Fitting a nanobody to a GGDEF domain-containing protein

A protein surface that mixes charged, polar and hydrocarbon groups poses a double problem: a binder must cover the oily patches while compensating the polar atoms for the water they lose. The surface in this case belonged to a GGDEF domain-containing protein from Chloroflexota, and the binder was a nanobody. All structures and effects on binding described here came from structure prediction, and none was measured at the bench.

Target sequence: MVTHSYPNKPLDWSGALQRRVFLDEAVTEFRKFQRYGHPFAFLILDIDEWQAFSQRTAPQIAETVLKQLVTALTQMLREHDRIGRLGSDEFGVLLLETDRQAALRTAERIRQDCAALVFSLGEQDYTLTLSIGGSLPRVEDSSFEKVFLRADQALQRAKQNGRNRVELE

Starting nanobody: QVQLVESGGGLVQPGGSLRLSCAASGSISSLNLIGWYRQAPGEQRESVASMLSSGSTRYADSVKGRFTISRDNAKNTVALQMNSLKPEDTAVYYCHAIRIPNRRVNDYWGQGTQVTVSS

Folding the sequences together gives this model.
Amino acid sequence: MVTHSYPNKPLDWSGALQRRVFLDEAVTEFRKFQRYGHPFAFLILDIDEWQAFSQRTAPQIAETVLKQLVTALTQMLREHDRIGRLGSDEFGVLLLETDRQAALRTAERIRQDCAALVFSLGEQDYTLTLSIGGSLPRVEDSSFEKVFLRADQALQRAKQNGRNRVELE
Amino acid sequence: QVQLVESGGGLVQPGGSLRLSCAASGSISSLNLIGWYRQAPGEQRESVASMLSSGSTRYADSVKGRFTISRDNAKNTVALQMNSLKPEDTAVYYCHAIRIPNRRVNDYWGQGTQVTVSS
Repeated sequence: MVTHSYPNKPLDWSGALQRRVFLDEAVTEFRKFQRYGHPFAFLILDIDEWQAFSQRTAPQIAETVLKQLVTALTQMLREHDRIGRLGSDEFGVLLLETDRQAALRTAERIRQDCAALVFSLGEQDYTLTLSIGGSLPRVEDSSFEKVFLRADQALQRAKQNGRNRVELE
Repeated sequence: QVQLVESGGGLVQPGGSLRLSCAASGSISSLNLIGWYRQAPGEQRESVASMLSSGSTRYADSVKGRFTISRDNAKNTVALQMNSLKPEDTAVYYCHAIRIPNRRVNDYWGQGTQVTVSS
């Protein structure tokens, strides 16, 4: 007999939460903000030049680098923070109980620490940088989609302004 | 460089138990993550169980409640206790580790040990 006591956090193959699960948790945190004023920050992390990297490497190498990246990102976050897969080269991060100043410090630390990592695969070394866009909920937001949109717009500015940078709305 | 060697695989009947062991050449306390993957024929390699340096563990949904990962720092080994085995658990099981010394992220894999659950 197979017994499930609680819904588990389904992971995708990289080790991050599946997109749907991550976004459901983000909506839950938005509702807590609406009811109780609990702050949180939402970040979108985008791997700079990922398509070029993945096209010039074997698919297994690209997959291993993503797993290594998620392992490293998990080490950079608190246990109650969340990381989810949003797309092929995009990850979402929820920073719980986090105001704007703390979110900016954390996003910069993630960017700097990632840029300092060397990903070693056999005889080859790889480096990656992240562009990060973020936002926090506002009292006038009607839904989490507003937070998501602002974080995405911030991410696009980070990419347009030279990549390897943080933009927070 | 970390070398990983698995042992404990074999043939077992459904409902039976096996204990896999992974011996590491370097200190397992220095690993950021150590765990087990499995790969059935024609399938992608999937994570089964892992343990962070903090001791925090994660399990695939398909094995939660049946498998237990543990480590023995004195013997420098990590084990996977597999109970209530099912035919679907048949696969090659690999010990896997990630180590991030001085900002370098390295993967290490064992050679694999076959587990066969057959009625």

Residues were numbered sequentially along each chain, without an antibody numbering scheme. Each design was built on and compared with the working design, the best up to that point.

The first substitution was R58F, in the binder's CDR2 loop. The starting nanobody had no reliable placement on the target, so the arginine had no assignable partners. The change was predicted to be neutral and was not kept. The placement remained uncertain, revealing little about either side chain.

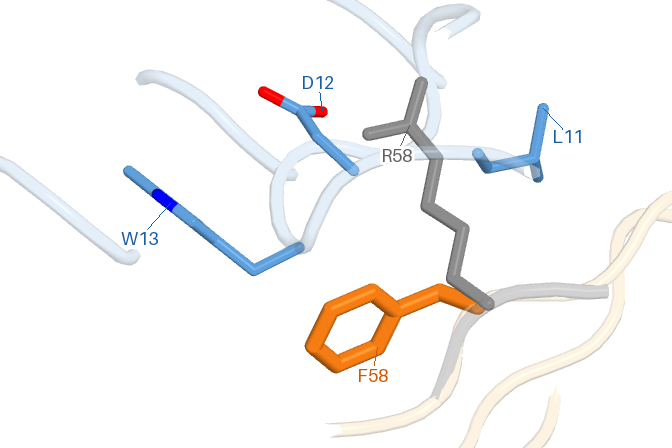
R58F near target L11, D12 and W13, with the earlier binder overlaid on the new pose, the old side chain gray, the new one orange and target residues blue. Only one of the repeated predictions is pictured each time, with dashes for its possible hydrogen bonds; the discussion ignores those that don't recur across predictions.

N106S shortened an asparagine in CDR3, likewise without known partners. It ranked better and became the working design. The nanobody now took a definite position, with S106 grazing target Q68 and S120. Contacts so light did not explain the gain.

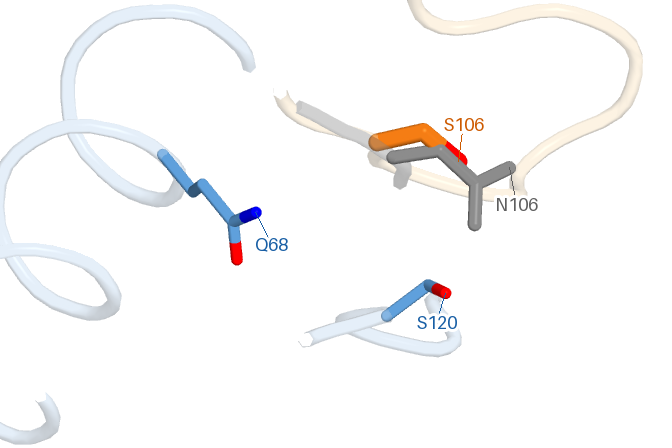
N106S beside target Q68 and S120.

R58W and I98L came together. Binder R58 had rested against target L11, D12 and W13, and I98, in CDR3, against the target's helical K67, Q68 and T71. The pair ranked far worse, and the complex became ill defined. Either the bulky indole or leucine's different branching could have spoiled the fit.

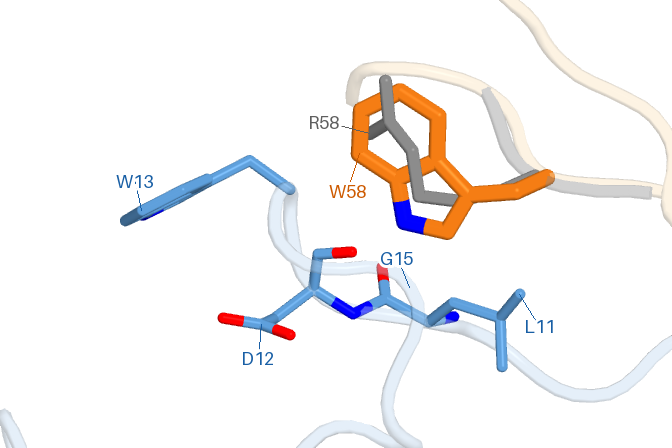
R58W overlaid on the earlier pose, with target L11, D12, W13 and G15.

S56D added a negative charge in CDR2, where the serine had no consistent target contact. It was predicted to be deleterious. No dependable binding arrangement remained, and the contacts offered no reason.

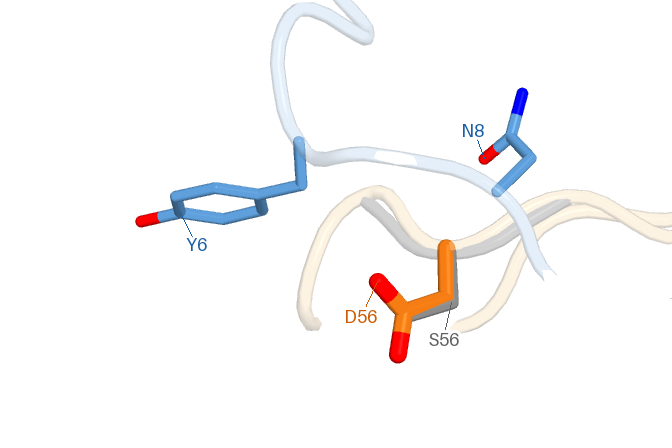
S56D overlaid on the earlier pose, with target Y6 and N8.

R103V replaced a CDR3 arginine that lay against target A116 and L117 and hydrogen-bonded, backbone to backbone, with V118. The design ranked far worse and could not be placed reliably. Valine retains the same backbone groups, so the loss may have reflected the missing reach or charge of arginine.

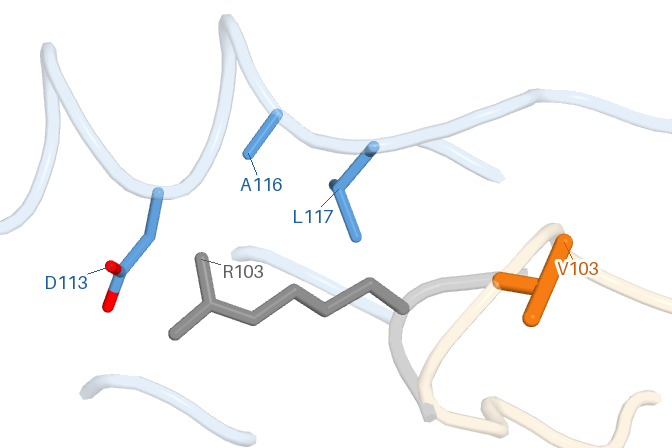
R103V overlaid on the earlier pose, with target D113, A116 and L117.

P101A and S106T were combined in CDR3. The proline had no regular partner, while the serine brushed target Q68 and S120. The pair was predicted to be strongly beneficial, and both were carried forward. A101 and T106 touched no more than their predecessors, and elsewhere binder S47 lost a hydrogen bond to target K67 and binder R103 its packing with target L117. The gain perhaps came from loop conformation, but neither substitution could be credited alone.

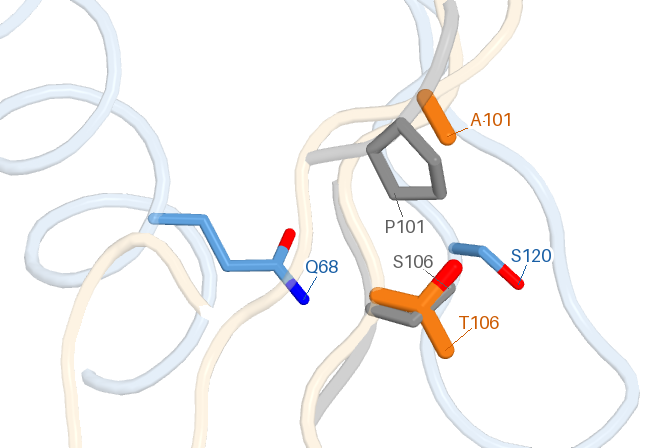
S106T and P101A, with target Q68 and S120.

R104A and T106A trimmed two CDR3 side chains. R104 had lain across target V118 and S120 and formed a salt bridge with D125, whereas T106 only skimmed Q68 and S120. This design ranked far worse, with no trustworthy placement. Removing the arginine's interactions was a plausible cause, although the threonine could also have mattered.

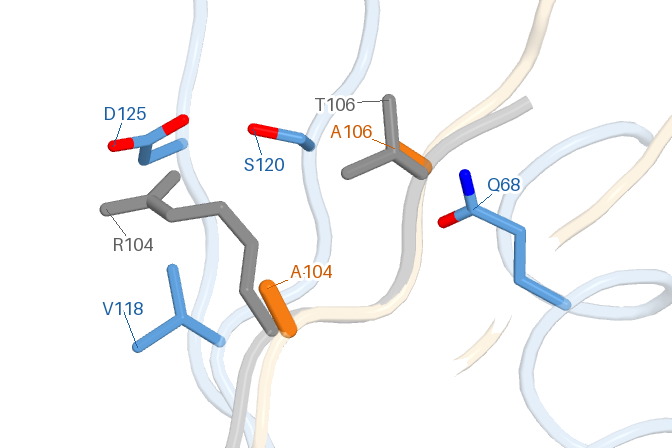
R104A and T106A, with target Q68, V118, S120 and D125.

In CDR1, L33I moved the branch point of a leucine in marginal contact with target T71. The prediction was strongly deleterious. I33 did pack against T71, but binder R103 lost its contact with target A116. Branching next to the backbone may have disturbed the loops, though the contacts hardly accounted for so large an effect.

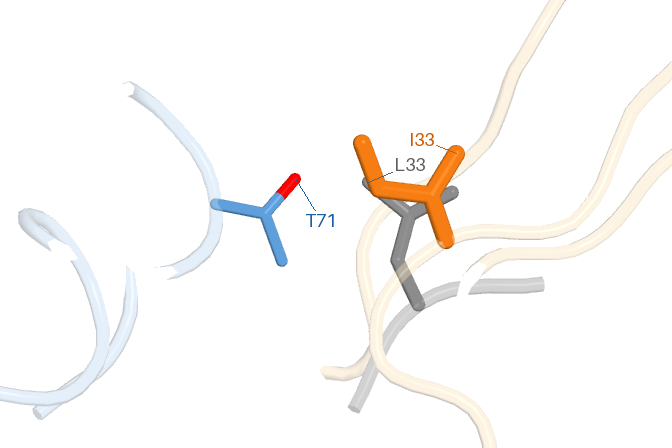
L33I beside target T71.

D107R reversed the charge of a CDR3 aspartate at the fringe of target T64, Q68 and S120. It ranked far worse and left the nanobody's position unresolved. A long cation may have been poorly tolerated near the positive target K67.

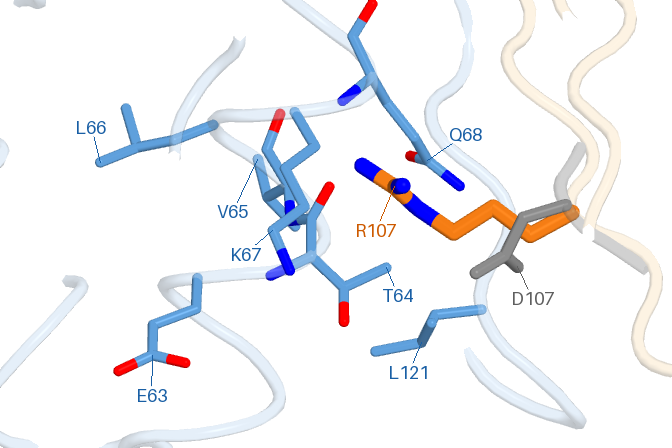
D107R overlaid on the earlier pose, with target E63 through Q68 and L121.

S53Y in CDR2 was paired with D107G. The serine had lightly touched target Q75, and the aspartate T64, Q68 and S120. Together they ranked worse. The nanobody shifted, Y53 found no steady partner, and G107 formed a backbone hydrogen bond with the backbone of target S120. Binder R104 exchanged packing on that serine for a hydrogen bond, and binder T106 settled against it. Glycine's flexibility or tyrosine's bulk may have outweighed these additions.

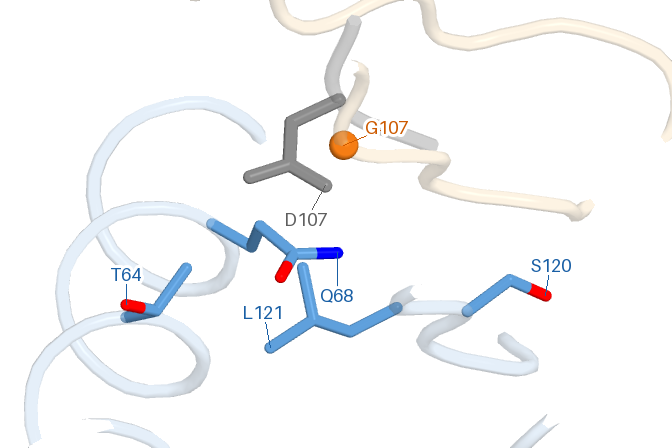
D107G, with target T64, Q68, S120 and L121.

I100D replaced a CDR3 isoleucine seated on target T71 and A72. It was predicted to be strongly deleterious, and no well-defined complex emerged. The methyl groups of that helical patch probably suited a hydrocarbon and offered a carboxylate little in return for shedding water.

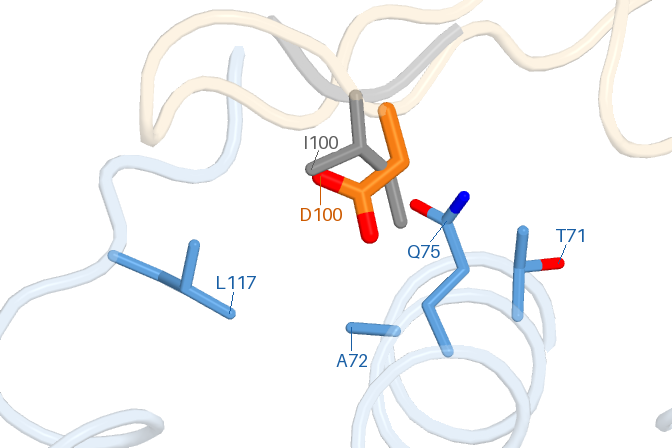
I100D, with target T71, A72, Q75 and L117.

V105L lengthened a CDR3 valine that nestled among target Q68, L117 and F119, its backbone hydrogen-bonded to those of V118 and S120. The result ranked far worse. Leucine kept those contacts, reached target A72 and added a hydrogen bond from its backbone to Q68, but the nanobody moved. The larger side chain apparently fitted only by displacing the binder.

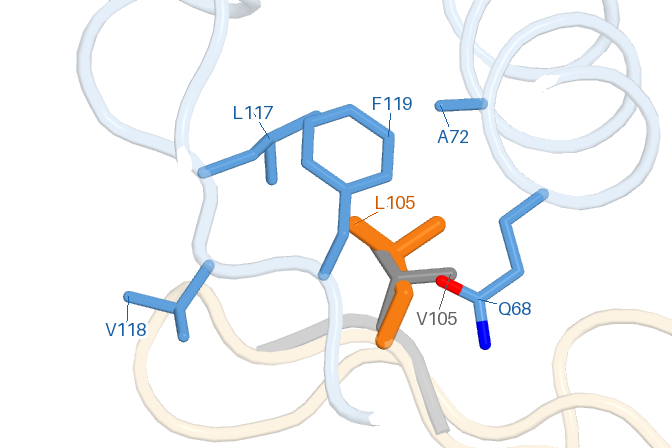
V105L among target Q68, A72, L117, V118 and F119.

N32R and I100R introduced arginines in CDR1 and CDR3. N32 had packed against and hydrogen-bonded with target Q75, while I100 covered T71 and A72. The combination ranked far worse and had no convincing placement. Either the polar pairing or the hydrophobic packing could have been the costly loss.

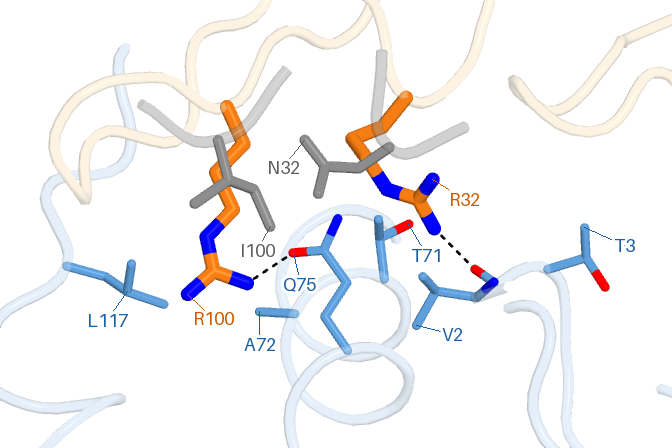
I100R and N32R, with target V2, T3, T71, A72, Q75 and L117.

I100R was then made alone, again removing the isoleucine from target T71 and A72. It too was predicted to be strongly deleterious, and sufficed to unsettle the complex, leaving the effect of N32R unknown. With both charges disfavored, position 100 appeared to need a nonpolar side chain.

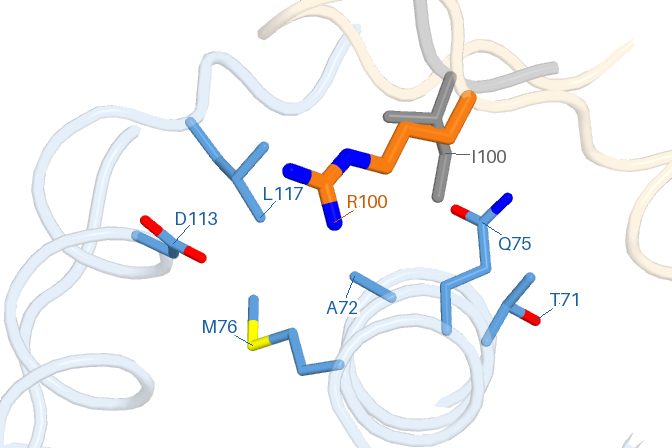
I100R, with target T71, A72, Q75, M76, D113 and L117.

S53R accompanied I98V. Binder S53 had just reached target Q75, and I98 packed against K67 and T71. The design ranked far worse. R53 still only grazed Q75, while V98 kept T71 but lost K67. The shorter side chain may have left a gap, although the added charge could not be excluded as a cause.

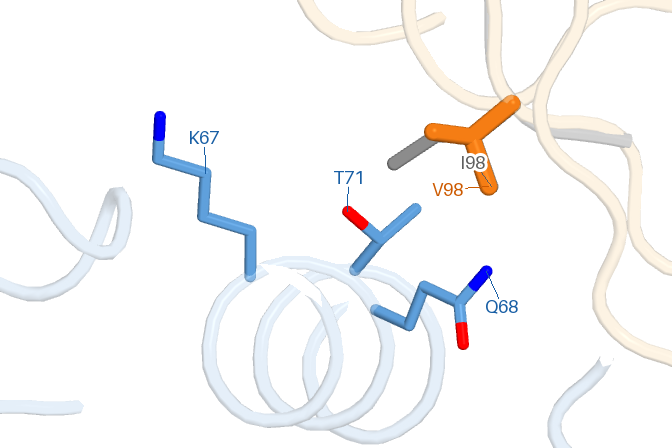
I98V beside target K67, Q68 and T71.

R58Y replaced the CDR2 arginine, which by now packed only against target L11. It ranked far better and entered the working design. Y58 spread across target L11, D12 and W13, and binder S47 regained its hydrogen bond to target K67. The phenol ring probably matched this loop well. That implied no general preference for aromatics, since phenylalanine had been neutral in a nanobody without a settled position, and tryptophan had fared badly alongside I98L.

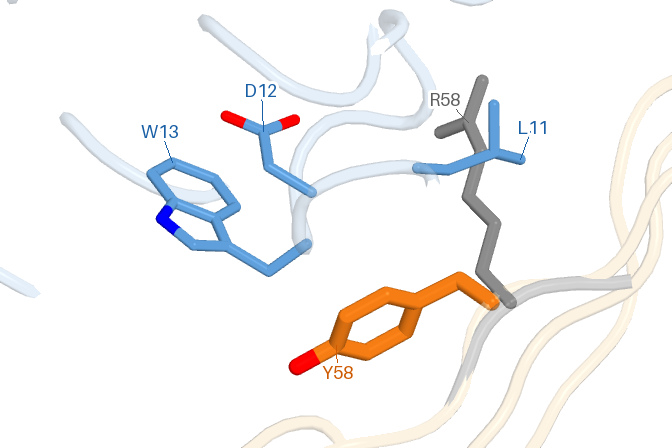
R58Y near target L11, D12 and W13, with the earlier binder overlaid on the new pose.

L33D put an acid in place of the CDR1 leucine, which now leaned on target K67. The substitution was predicted to be deleterious. D33 formed a salt bridge with the lysine, and binder S50 gained a hydrogen bond to it, but framework residues Y37 and S47 lost theirs. The new pairing seemingly did not repay the loss of those bonds and of the leucine's packing.

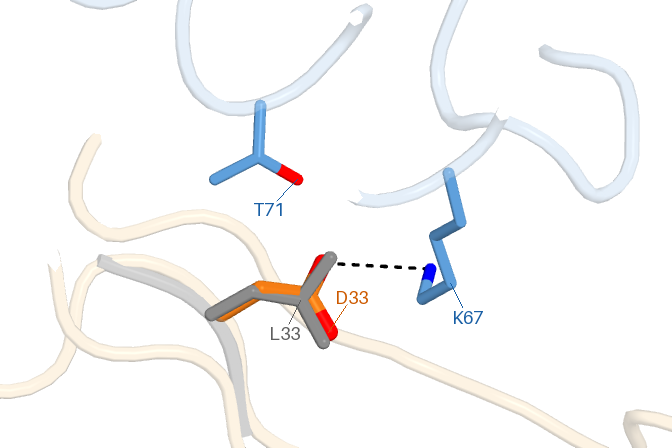
L33D beside target K67 and T71.

R104H exchanged the CDR3 arginine that packed against target V118 and S120 and paired with D125. It ranked far worse. Histidine kept only V118, although the backbone of binder V105 gained a hydrogen bond to target Q68 and binder T106 packed against target S120. Shorter and mostly uncharged, histidine probably could not replace the salt bridge, a reading consistent with the earlier design containing R104A.

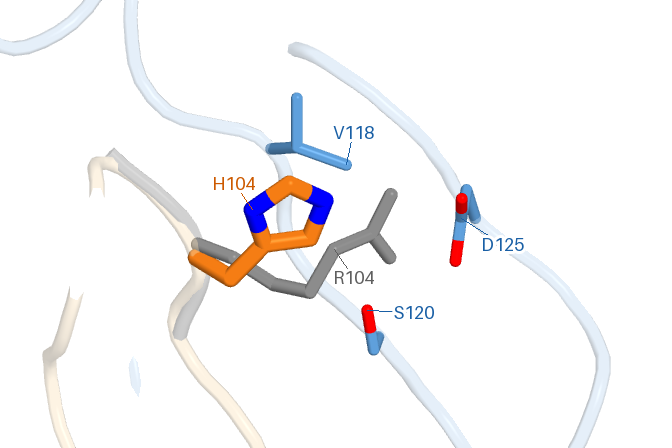
R104H, with target V118, S120 and D125.

The best design overall carried R58Y, P101A and N106T, the last reached by way of serine. It ranked far better than the starting nanobody, and its interface was predicted with confidence.

Its sequence: QVQLVESGGGLVQPGGSLRLSCAASGSISSLNLIGWYRQAPGEQRESVASMLSSGSTYYADSVKGRFTISRDNAKNTVALQMNSLKPEDTAVYYCHAIRIANRRVTDYWGQGTQVTVSS

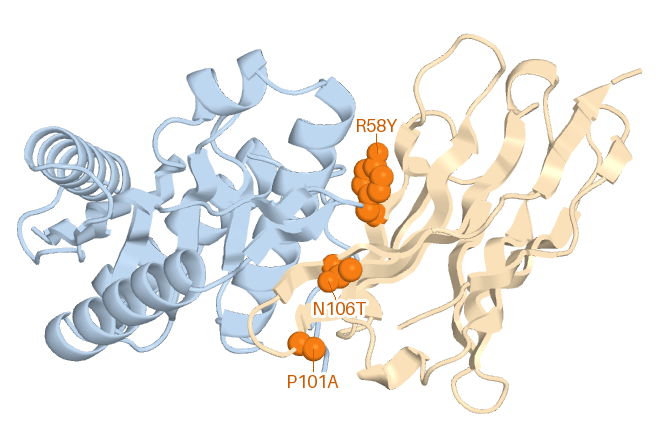
The whole final complex, with the target pale blue, the binder pale orange and side chains differing from the start as orange spheres.

The predictions favored a binder whose CDR3 paired with the target's strand while covering the neighboring helix. Binder positions 103 and 105 supplied backbone hydrogen bonds to target V118 and S120. Arginine was preferred at 103, a long cation able to reach target D125 at 104, and a compact valine at 105. Isoleucines at 98 and 100 provided nonpolar cover around target T71, and alanine at 101 with threonine at 106 was favored as a pair. Outside CDR3, tyrosine at 58 suited the target loop from L11 to W13, binder N32 hydrogen-bonded to target Q75, and binder L33, Y37 and S47 surrounded target K67.

The predictions argued against charge at binder position 100, shorter residues at 103 or 104, extra bulk at 105, arginine at 107, isoleucine at 33, and aspartate at 33 or 56. They also discouraged adding a hydrogen bond or salt bridge at the price of shifting the binder or displacing partners already in place.